The target is the rubredoxin-like domain-containing protein from the Parcubacteria group.

Target sequence: MHKDYLDHISGNKCGTCGGDAPNWKCPKCGGVSDIFDPSHRQKCRFGAKYQAQCQKCGEAEEKCICEPVS

Starting binder sequence: SLSPATEREIKTILINFFKEKGIDVNASVARVMTVIADGVRNGKSSEEVALAALKALREIVKAKNGGRPLSSEDRSDIRNLARSIKKLIDRDLQ

Predicted starting complex, target first:
């Protein structure tokens, strides 16, 4: 399944289900942010990066199990 | 025009990005902020301004890499950064 992480700016989407994902969440430490912080990887004790946070389930996109939007 | 608070927030995430990539912070932040300010002054939508910022970010990172194609990590970081810029502009326009 192809997920379009490319140059579309019209709104942040969950890479798994395609639903709205206006915020970011770290899949390892659980930290959330309403603004993408590029330095989180250096601050995170797990060295993980922020991912889109699915608005529907609240999980980082790699953990999202929501039904894909059509 | 953007509020000073919004400009500071955008600058902060740009500074953090360029520091992490080992790119000259002052010149690169100034270049991206000029693109953003020009777009806002010319009445462009937040989407259009963020896209212009995204293109500038891609050019800056590509130049650091000797013109080689951007890595998937860099493309993802740049897209997330541009989306945050759009969100911050949208908040300011409310």
């Amino acid at each position: 399944m192809h997920k379009d992480y490319l140059d579309h700016i019209s709104g942040n989407k969950c890479g798994t289900c395609g639903g709205d994902a206006p915020n970011w969440k770290c899949p390892k430490c659980g930290g959330v942010s309403d603004i993408f912080d590029p330095s989180h990887r250096q601050k995170c004790r797990f060295g993980a990066k922020y991912q889109a946070q699915c608005q529907k389930c609240g999980e980082a996109e790699e953990k999202c199990i929501c039904e894909p939007v059509s | 025009s953007l509020s000073p608070a919004t400009e500071r927030e955008i600058k902060t995430i740009l500074i953090n990005f360029f520091k992490e990539k080992g790119i000259d912070v002052n010149a690169s932040v100034a270049r991206v902020m000029t693109v953003i300010a020009d777009g806002v002054r010319n009445g462009k939508s937040s989407e259009e301004v963020a896209l212009a910022a995204l293109k500038a970010l891609r050019e800056i990172v590509k130049a650091k890499n000797g013109g080689r194609p951007l890595s998937s990590e860099d493309r993802s970081d740049i897209r997330n950064l541009a989306r945050s810029i759009k969100k911050l502009i949208d908040r300011d326009l409310q």

All structures and binding outcomes described here come from prediction rather than measurement.

## Design 1

The binder receives Glu20Ile and Leu88Tyr. Glu20 grazes target Pro38, Ser39, Arg41 and Gln42, while Leu88 rests on target Ile35. The pair is predicted to impair binding. Ile20 packs against Pro38, Ser39 and Gln42, and Tyr88 still meets Ile35, so the contacts leave the decline unexplained.

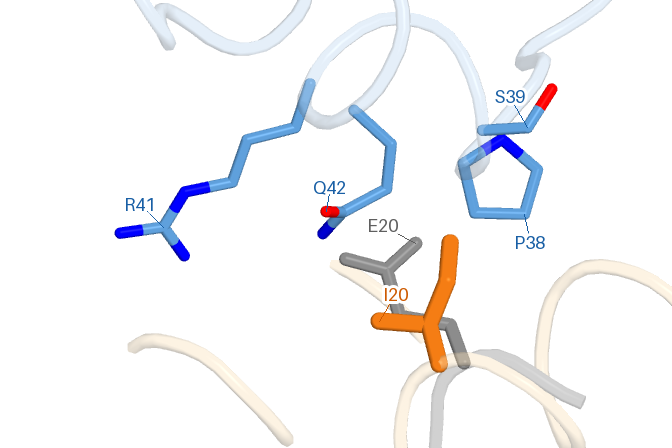
Glu20Ile beside target Pro38, Ser39, Arg41 and Gln42, with the old side chain gray, the new one orange and target residues blue. The close-ups each come from a single predicted structure, whose polar contacts are dashed; only those that persist from model to model count as bonds in the text.

## Design 2

Arg58Ile replaces a salt bridge partner of target Asp7. Lys87Val replaces a lysine that hydrogen-bonds to target Asn23 and the backbones of Pro22 and Asp34. With both, predicted binding is severely compromised. No reliable bound arrangement emerges, plausibly because valine cannot supply lysine's hydrogen bonds.

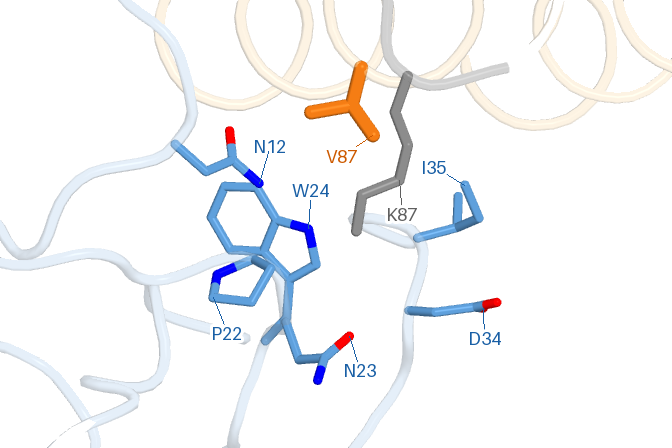
Lys87Val with target Pro22, Asn23 and Asp34.

## Design 3

Leu54Met, Asn80Gln and Lys87Glu alter residues touching, respectively, target Asp7, the Trp24 and Phe36 rings, and the Pro22, Asn23 and Asp34 site. Their computed effect is strongly detrimental. The binder finds no dependable placement. Glutamate probably suits the backbone oxygens and acidic Asp34 poorly, although the other substitutions may contribute.

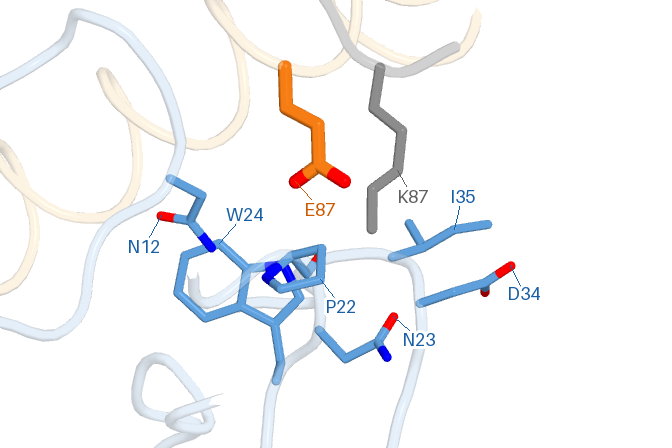
Lys87Glu with target Pro22, Asn23 and Asp34.

## Design 4

This design combines Asp77Phe, Arg79Val, Asn80Leu and Arg83Asp. Asp77 pairs with target Lys49 and Arg79 touches target Leu6. Asn80 hydrogen-bonds to target Trp24, and Arg83 to target Asn12 and the His8 backbone. Predicted affinity is far lower than the incumbent's. No convincing complex forms, perhaps because several polar links are disrupted at once.

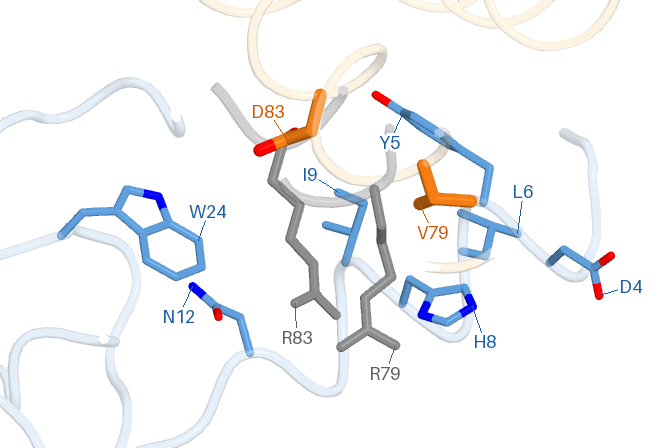
Arg83Asp and Arg79Val with target Leu6, His8, Asn12 and Trp24.

## Design 5

Lys86Glu changes a residue lying against target Ile9 and Ser10, and Lys87Asn shortens the donor to target Pro22, Asn23 and Asp34. If the binder takes on both, its engagement is expected to be greatly impaired. The binding geometry is again uncertain. Every replacement of Lys87 so far accompanies such a loss, suggesting that its reach and charge matter, though none is isolated.

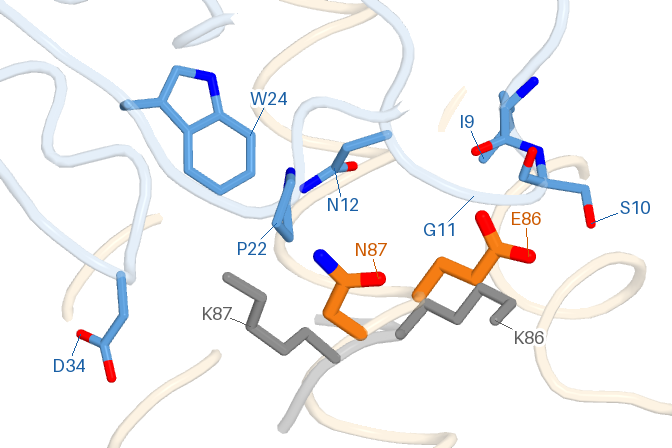
Lys87Asn and Lys86Glu with target Ile9, Ser10, Pro22 and Asp34.

## Design 6

The substitutions are Leu54Phe, Lys55His and Arg75Met. Leu54 lies against target Asp7, while the other two lack stable contacts. The combination improves predicted binding and becomes the incumbent. Phe54 packs on target Leu6 and Ile9, His55 meets Leu6, and Met75 brushes target Tyr5. Covering this nonpolar face of the target's first helix probably helps.

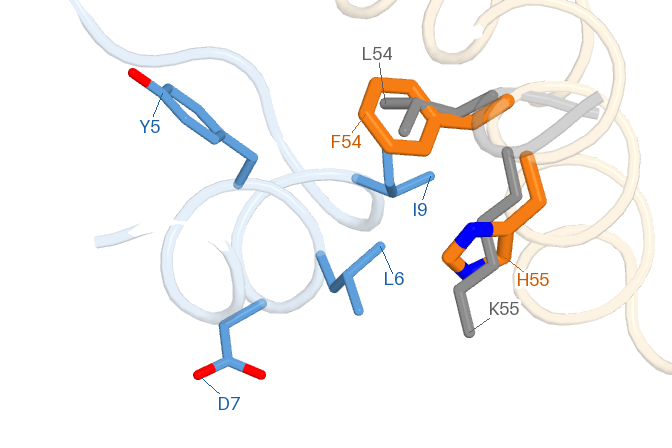
Leu54Phe and Lys55His with target Tyr5, Leu6, Asp7 and Ile9.

## Design 7

Arg58Ile, Ser76Arg and Asn80His follow. In the incumbent, Arg58 and Ser76 have no lasting partner, and Asn80 sits against target Trp24 and Phe36. With these changes, modelled binding is essentially untouched, and the incumbent stays. Ile58 reaches target Tyr5, Arg76 remains unengaged, and His80 hydrogen-bonds to Trp24 while keeping both ring contacts. Binder Lys21 approaches the like-charged target Lys49, possibly offsetting these gains.

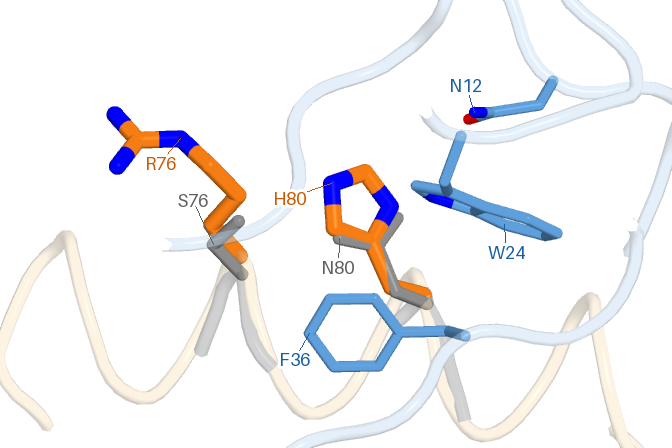
Asn80His and Ser76Arg with target Asn12, Trp24 and Phe36.

## Design 8

Ser76Arg returns with Arg83Ile. Ser76 has no stable contact, whereas Arg83 hydrogen-bonds to target Asn12 and lies against it and Trp24. The predicted effect is favorable, and both are carried forward. Ile83 packs among target Ile9, Asn12 and Trp24, while Arg76 only skims target Glu61. A compact side chain plausibly fits this partly nonpolar site better than arginine, though Arg76 may share the credit.

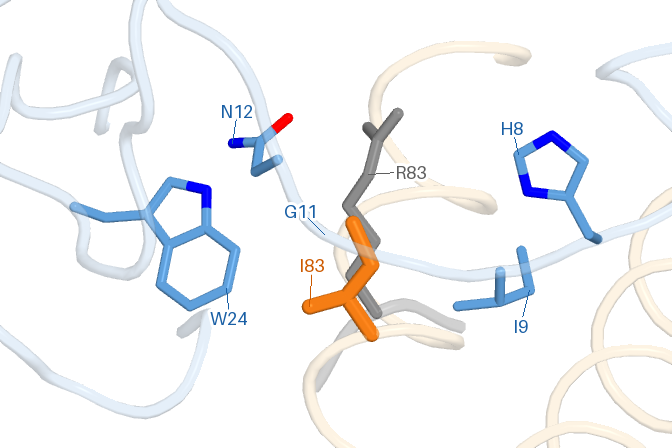
Arg83Ile with target Ile9, Asn12 and Trp24.

## Design 9

Ile13Tyr, Glu73Asp and Lys87Arg come together. Ile13 touches target Ile35, Glu73 pairs with target Arg41 and Lys49, and Lys87 holds its three hydrogen bonds. Computed affinity appears lower than the incumbent's. Arg87 keeps those bonds and Tyr13 extends to target Asp37 and Pro38, but Asp73 loses both salt bridges. Binder Leu81 also leaves target Phe36 and Pro38, and these losses may outweigh the added packing.

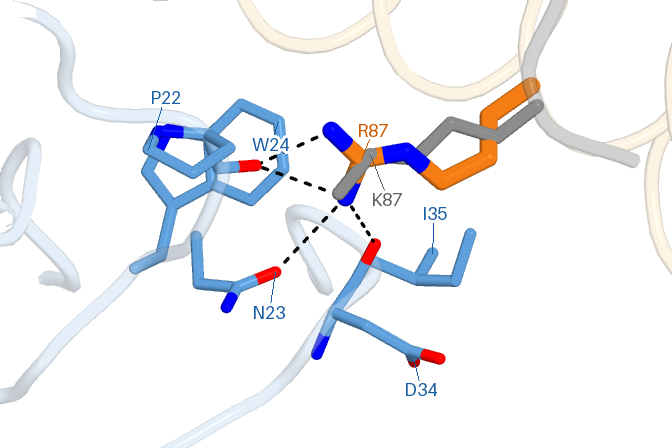
Lys87Arg with target Pro22, Asn23, Asp34 and Ile35.

## Design 10

The binder receives His55Tyr, Arg79Met and Ile83Gln. His55 grazes target Leu6, Arg79 skims the region around target Tyr5 and His8, and Ile83 contacts target Ile9, Asn12 and Trp24. Engagement is expected to be preserved, leaving the incumbent in place. Tyr55 hydrogen-bonds to target His2, and Met79 packs on Tyr5, His8 and Ile9. Gln83 retains isoleucine's partners and hydrogen-bonds to Asn12 and the His8 backbone, so this site seems to accept moderately sized neutral residues, polar or not.

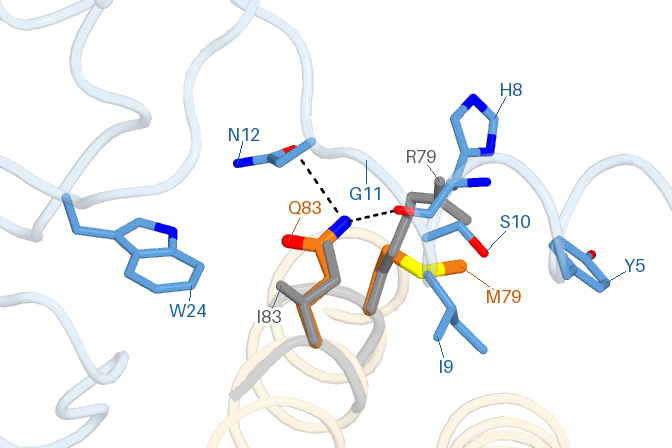
Ile83Gln and Arg79Met with target Tyr5, His8, Ile9, Asn12 and Trp24.

## Design 11

Glu73Gln neutralizes the partner of target Arg41 and Lys49, and Arg76Tyr replaces a residue at the edge of target Glu61. Together they hardly move predicted binding, and neither is kept. Tyr76 hydrogen-bonds to Glu61 and the target Ala52 backbone, perhaps compensating for the salt bridges lost at binder positions 73 and 77.

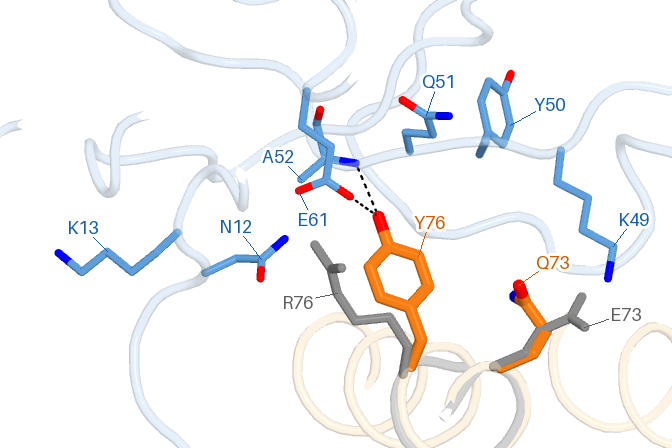
Arg76Tyr and Glu73Gln with target Lys49, Ala52 and Glu61.

## Design 12

Phe54Ile and Arg79Val alter two residues that only lightly touch the target in the incumbent, near Leu6 and near Tyr5 and His8, respectively. With both, predicted binding is about unchanged, and the incumbent stands. Ile54 packs on target Tyr5 and Ile9, and Val79 on Tyr5 and His8. This surface apparently tolerates several nonpolar shapes.

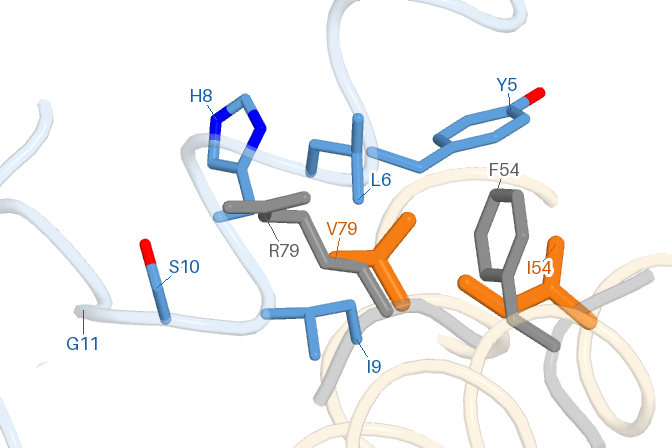
Arg79Val and Phe54Ile with target Tyr5, His8 and Ile9.

## Design 13

Glu47Phe changes a neighbor of target Ile9, and Leu51Ile a residue spanning target Asp7, His8 and Ile9. The modelled effect is neutral, so neither is adopted. Phe47 covers Ile9 and Ser10, while Ile51 shifts to target Leu6, seemingly exchanging one set of contacts for an equivalent one.

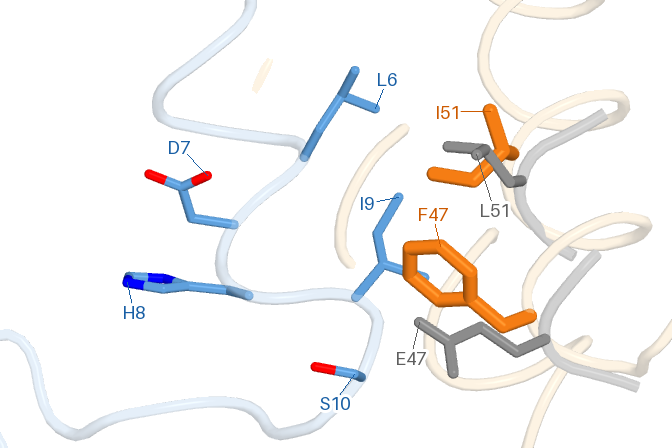
Leu51Ile and Glu47Phe with target Leu6, Ile9 and Ser10.

## Design 14

Arg76Lys, Asp77Glu, Ile83Trp and Ser84Gln are combined. Arg76 skims target Glu61, Asp77 meets target Phe36 and Lys49, and Ile83 sits among target Ile9, Asn12 and Trp24. Ser84 touches target Ile35 and hydrogen-bonds to the Phe36 backbone. Predicted affinity falls far below the incumbent's. Lys76 pairs with Glu61, Glu77 keeps its partners, Trp83 reaches target Pro22, and Gln84 hydrogen-bonds to Trp24. However, binder Asn80 loses its bond to Trp24, and binder Glu73 and Leu81 lose target Arg41 and Pro38, respectively. The larger residues may crowd the center of the interface.

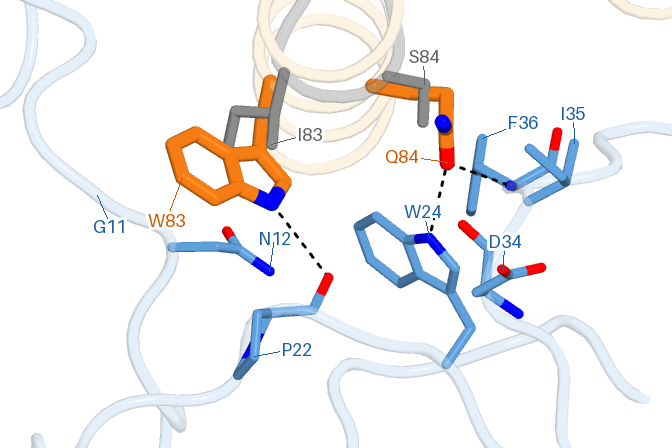
Ile83Trp and Ser84Gln with target Pro22, Trp24, Ile35 and Phe36.

## Design 15

The substitutions are Phe54Lys, Leu81Glu, Lys86Asp and Arg91Leu. Phe54 and Lys86 brush target Leu6 and Ile9, respectively, Leu81 packs on target Phe36 and Pro38, and Arg91 pairs with target Asp34. Engagement is predicted to be severely impaired. Asp86 settles against Ile9, but Lys54 and Glu81 make only glancing contacts, and Leu91 has no steady partner. Placing charges against nonpolar surfaces while removing a salt bridge probably accounts for the decline.

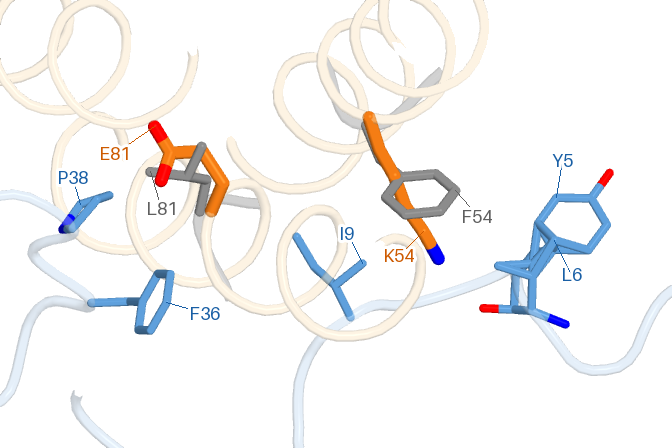
Phe54Lys and Leu81Glu with target Leu6, Ile9, Phe36 and Pro38.

## Design 16

Asn16Gly joins Leu51Ile, Arg79Met and Asn80His. Asn16 touches target Pro38 and hydrogen-bonds to Ser39, Leu51 spans target Asp7 to Ile9, and Arg79 skims target Tyr5 and His8. Asn80 hydrogen-bonds to target Trp24 and contacts Phe36. The set improves predicted binding and becomes the incumbent. Gly16 withdraws from the target, Ile51 meets Leu6, Met79 packs on Tyr5 and His8, and His80 retains asparagine's interactions. Binder Ile13 gains target Pro38, and binder Phe54 and Met75 gain target His2. Glycine may allow closer seating, but although the other three substitutions each appeared in neutral designs, its contribution is not isolated.

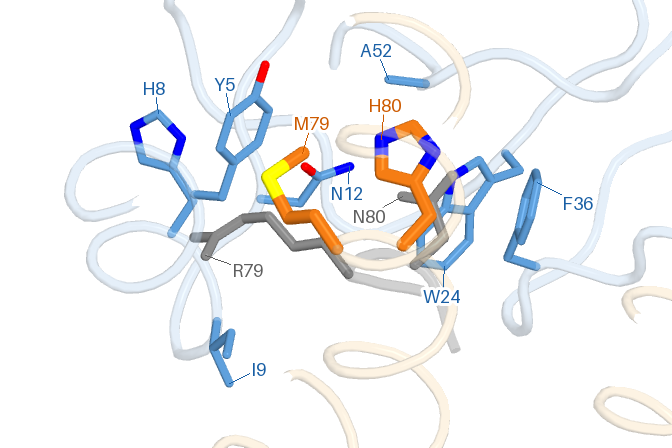
Asn80His and Arg79Met with target Tyr5, His8, Trp24 and Phe36.

## The resulting binder

Design 16 is the best overall, with a confidently modelled interface and predicted binding far better than the starting binder's. It accumulates the substitutions of designs 6, 8 and 16.

Final binder sequence: SLSPATEREIKTILIGFFKEKGIDVNASVARVMTVIADGVRNGKSSEEVAIAAFHALREIVKAKNGGRPLSSEDMRDIMHLAISIKKLIDRDLQ

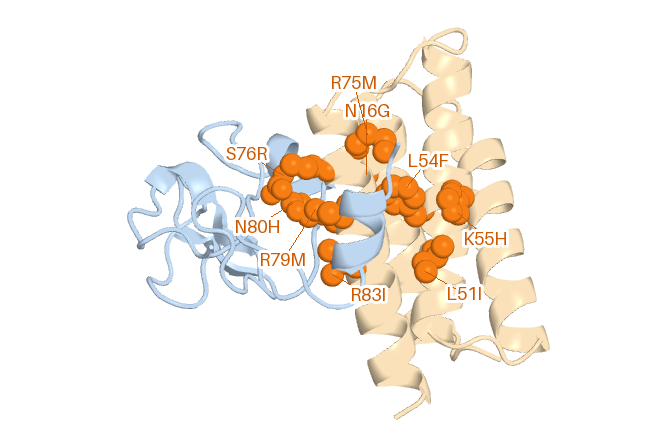
The final complex, with the target pale blue, the binder pale orange and side chains that differ from the start as orange spheres.

The predictions favor a binder whose fourth helix carries most of the interface. Position 87 calls for a long, positively charged donor, preferably lysine, facing target Pro22, Asn23 and Asp34. Around target Trp24 and Phe36, the favored residues are histidine or asparagine at binder position 80, isoleucine or glutamine at 83, and a small serine at 84.

Nonpolar side chains at binder positions 51, 54, 75 and 79 suit the patch formed by target His2, Tyr5, Leu6, His8 and Ile9. Those at 13, 17, 81 and 88 cover target Ile35, Phe36 and Pro38. Salt bridges complete the interface, joining binder Glu20, Arg76 and Arg91 to target Arg41, Glu61 and Asp34, respectively, and binder Glu73 and Asp77 to target Lys49.

The predictions disfavor designs that shorten or reverse the charge at 87, add bulk at 83 and 84, or place charges at 54 and 81, although each of these changes is seen only in combination with others.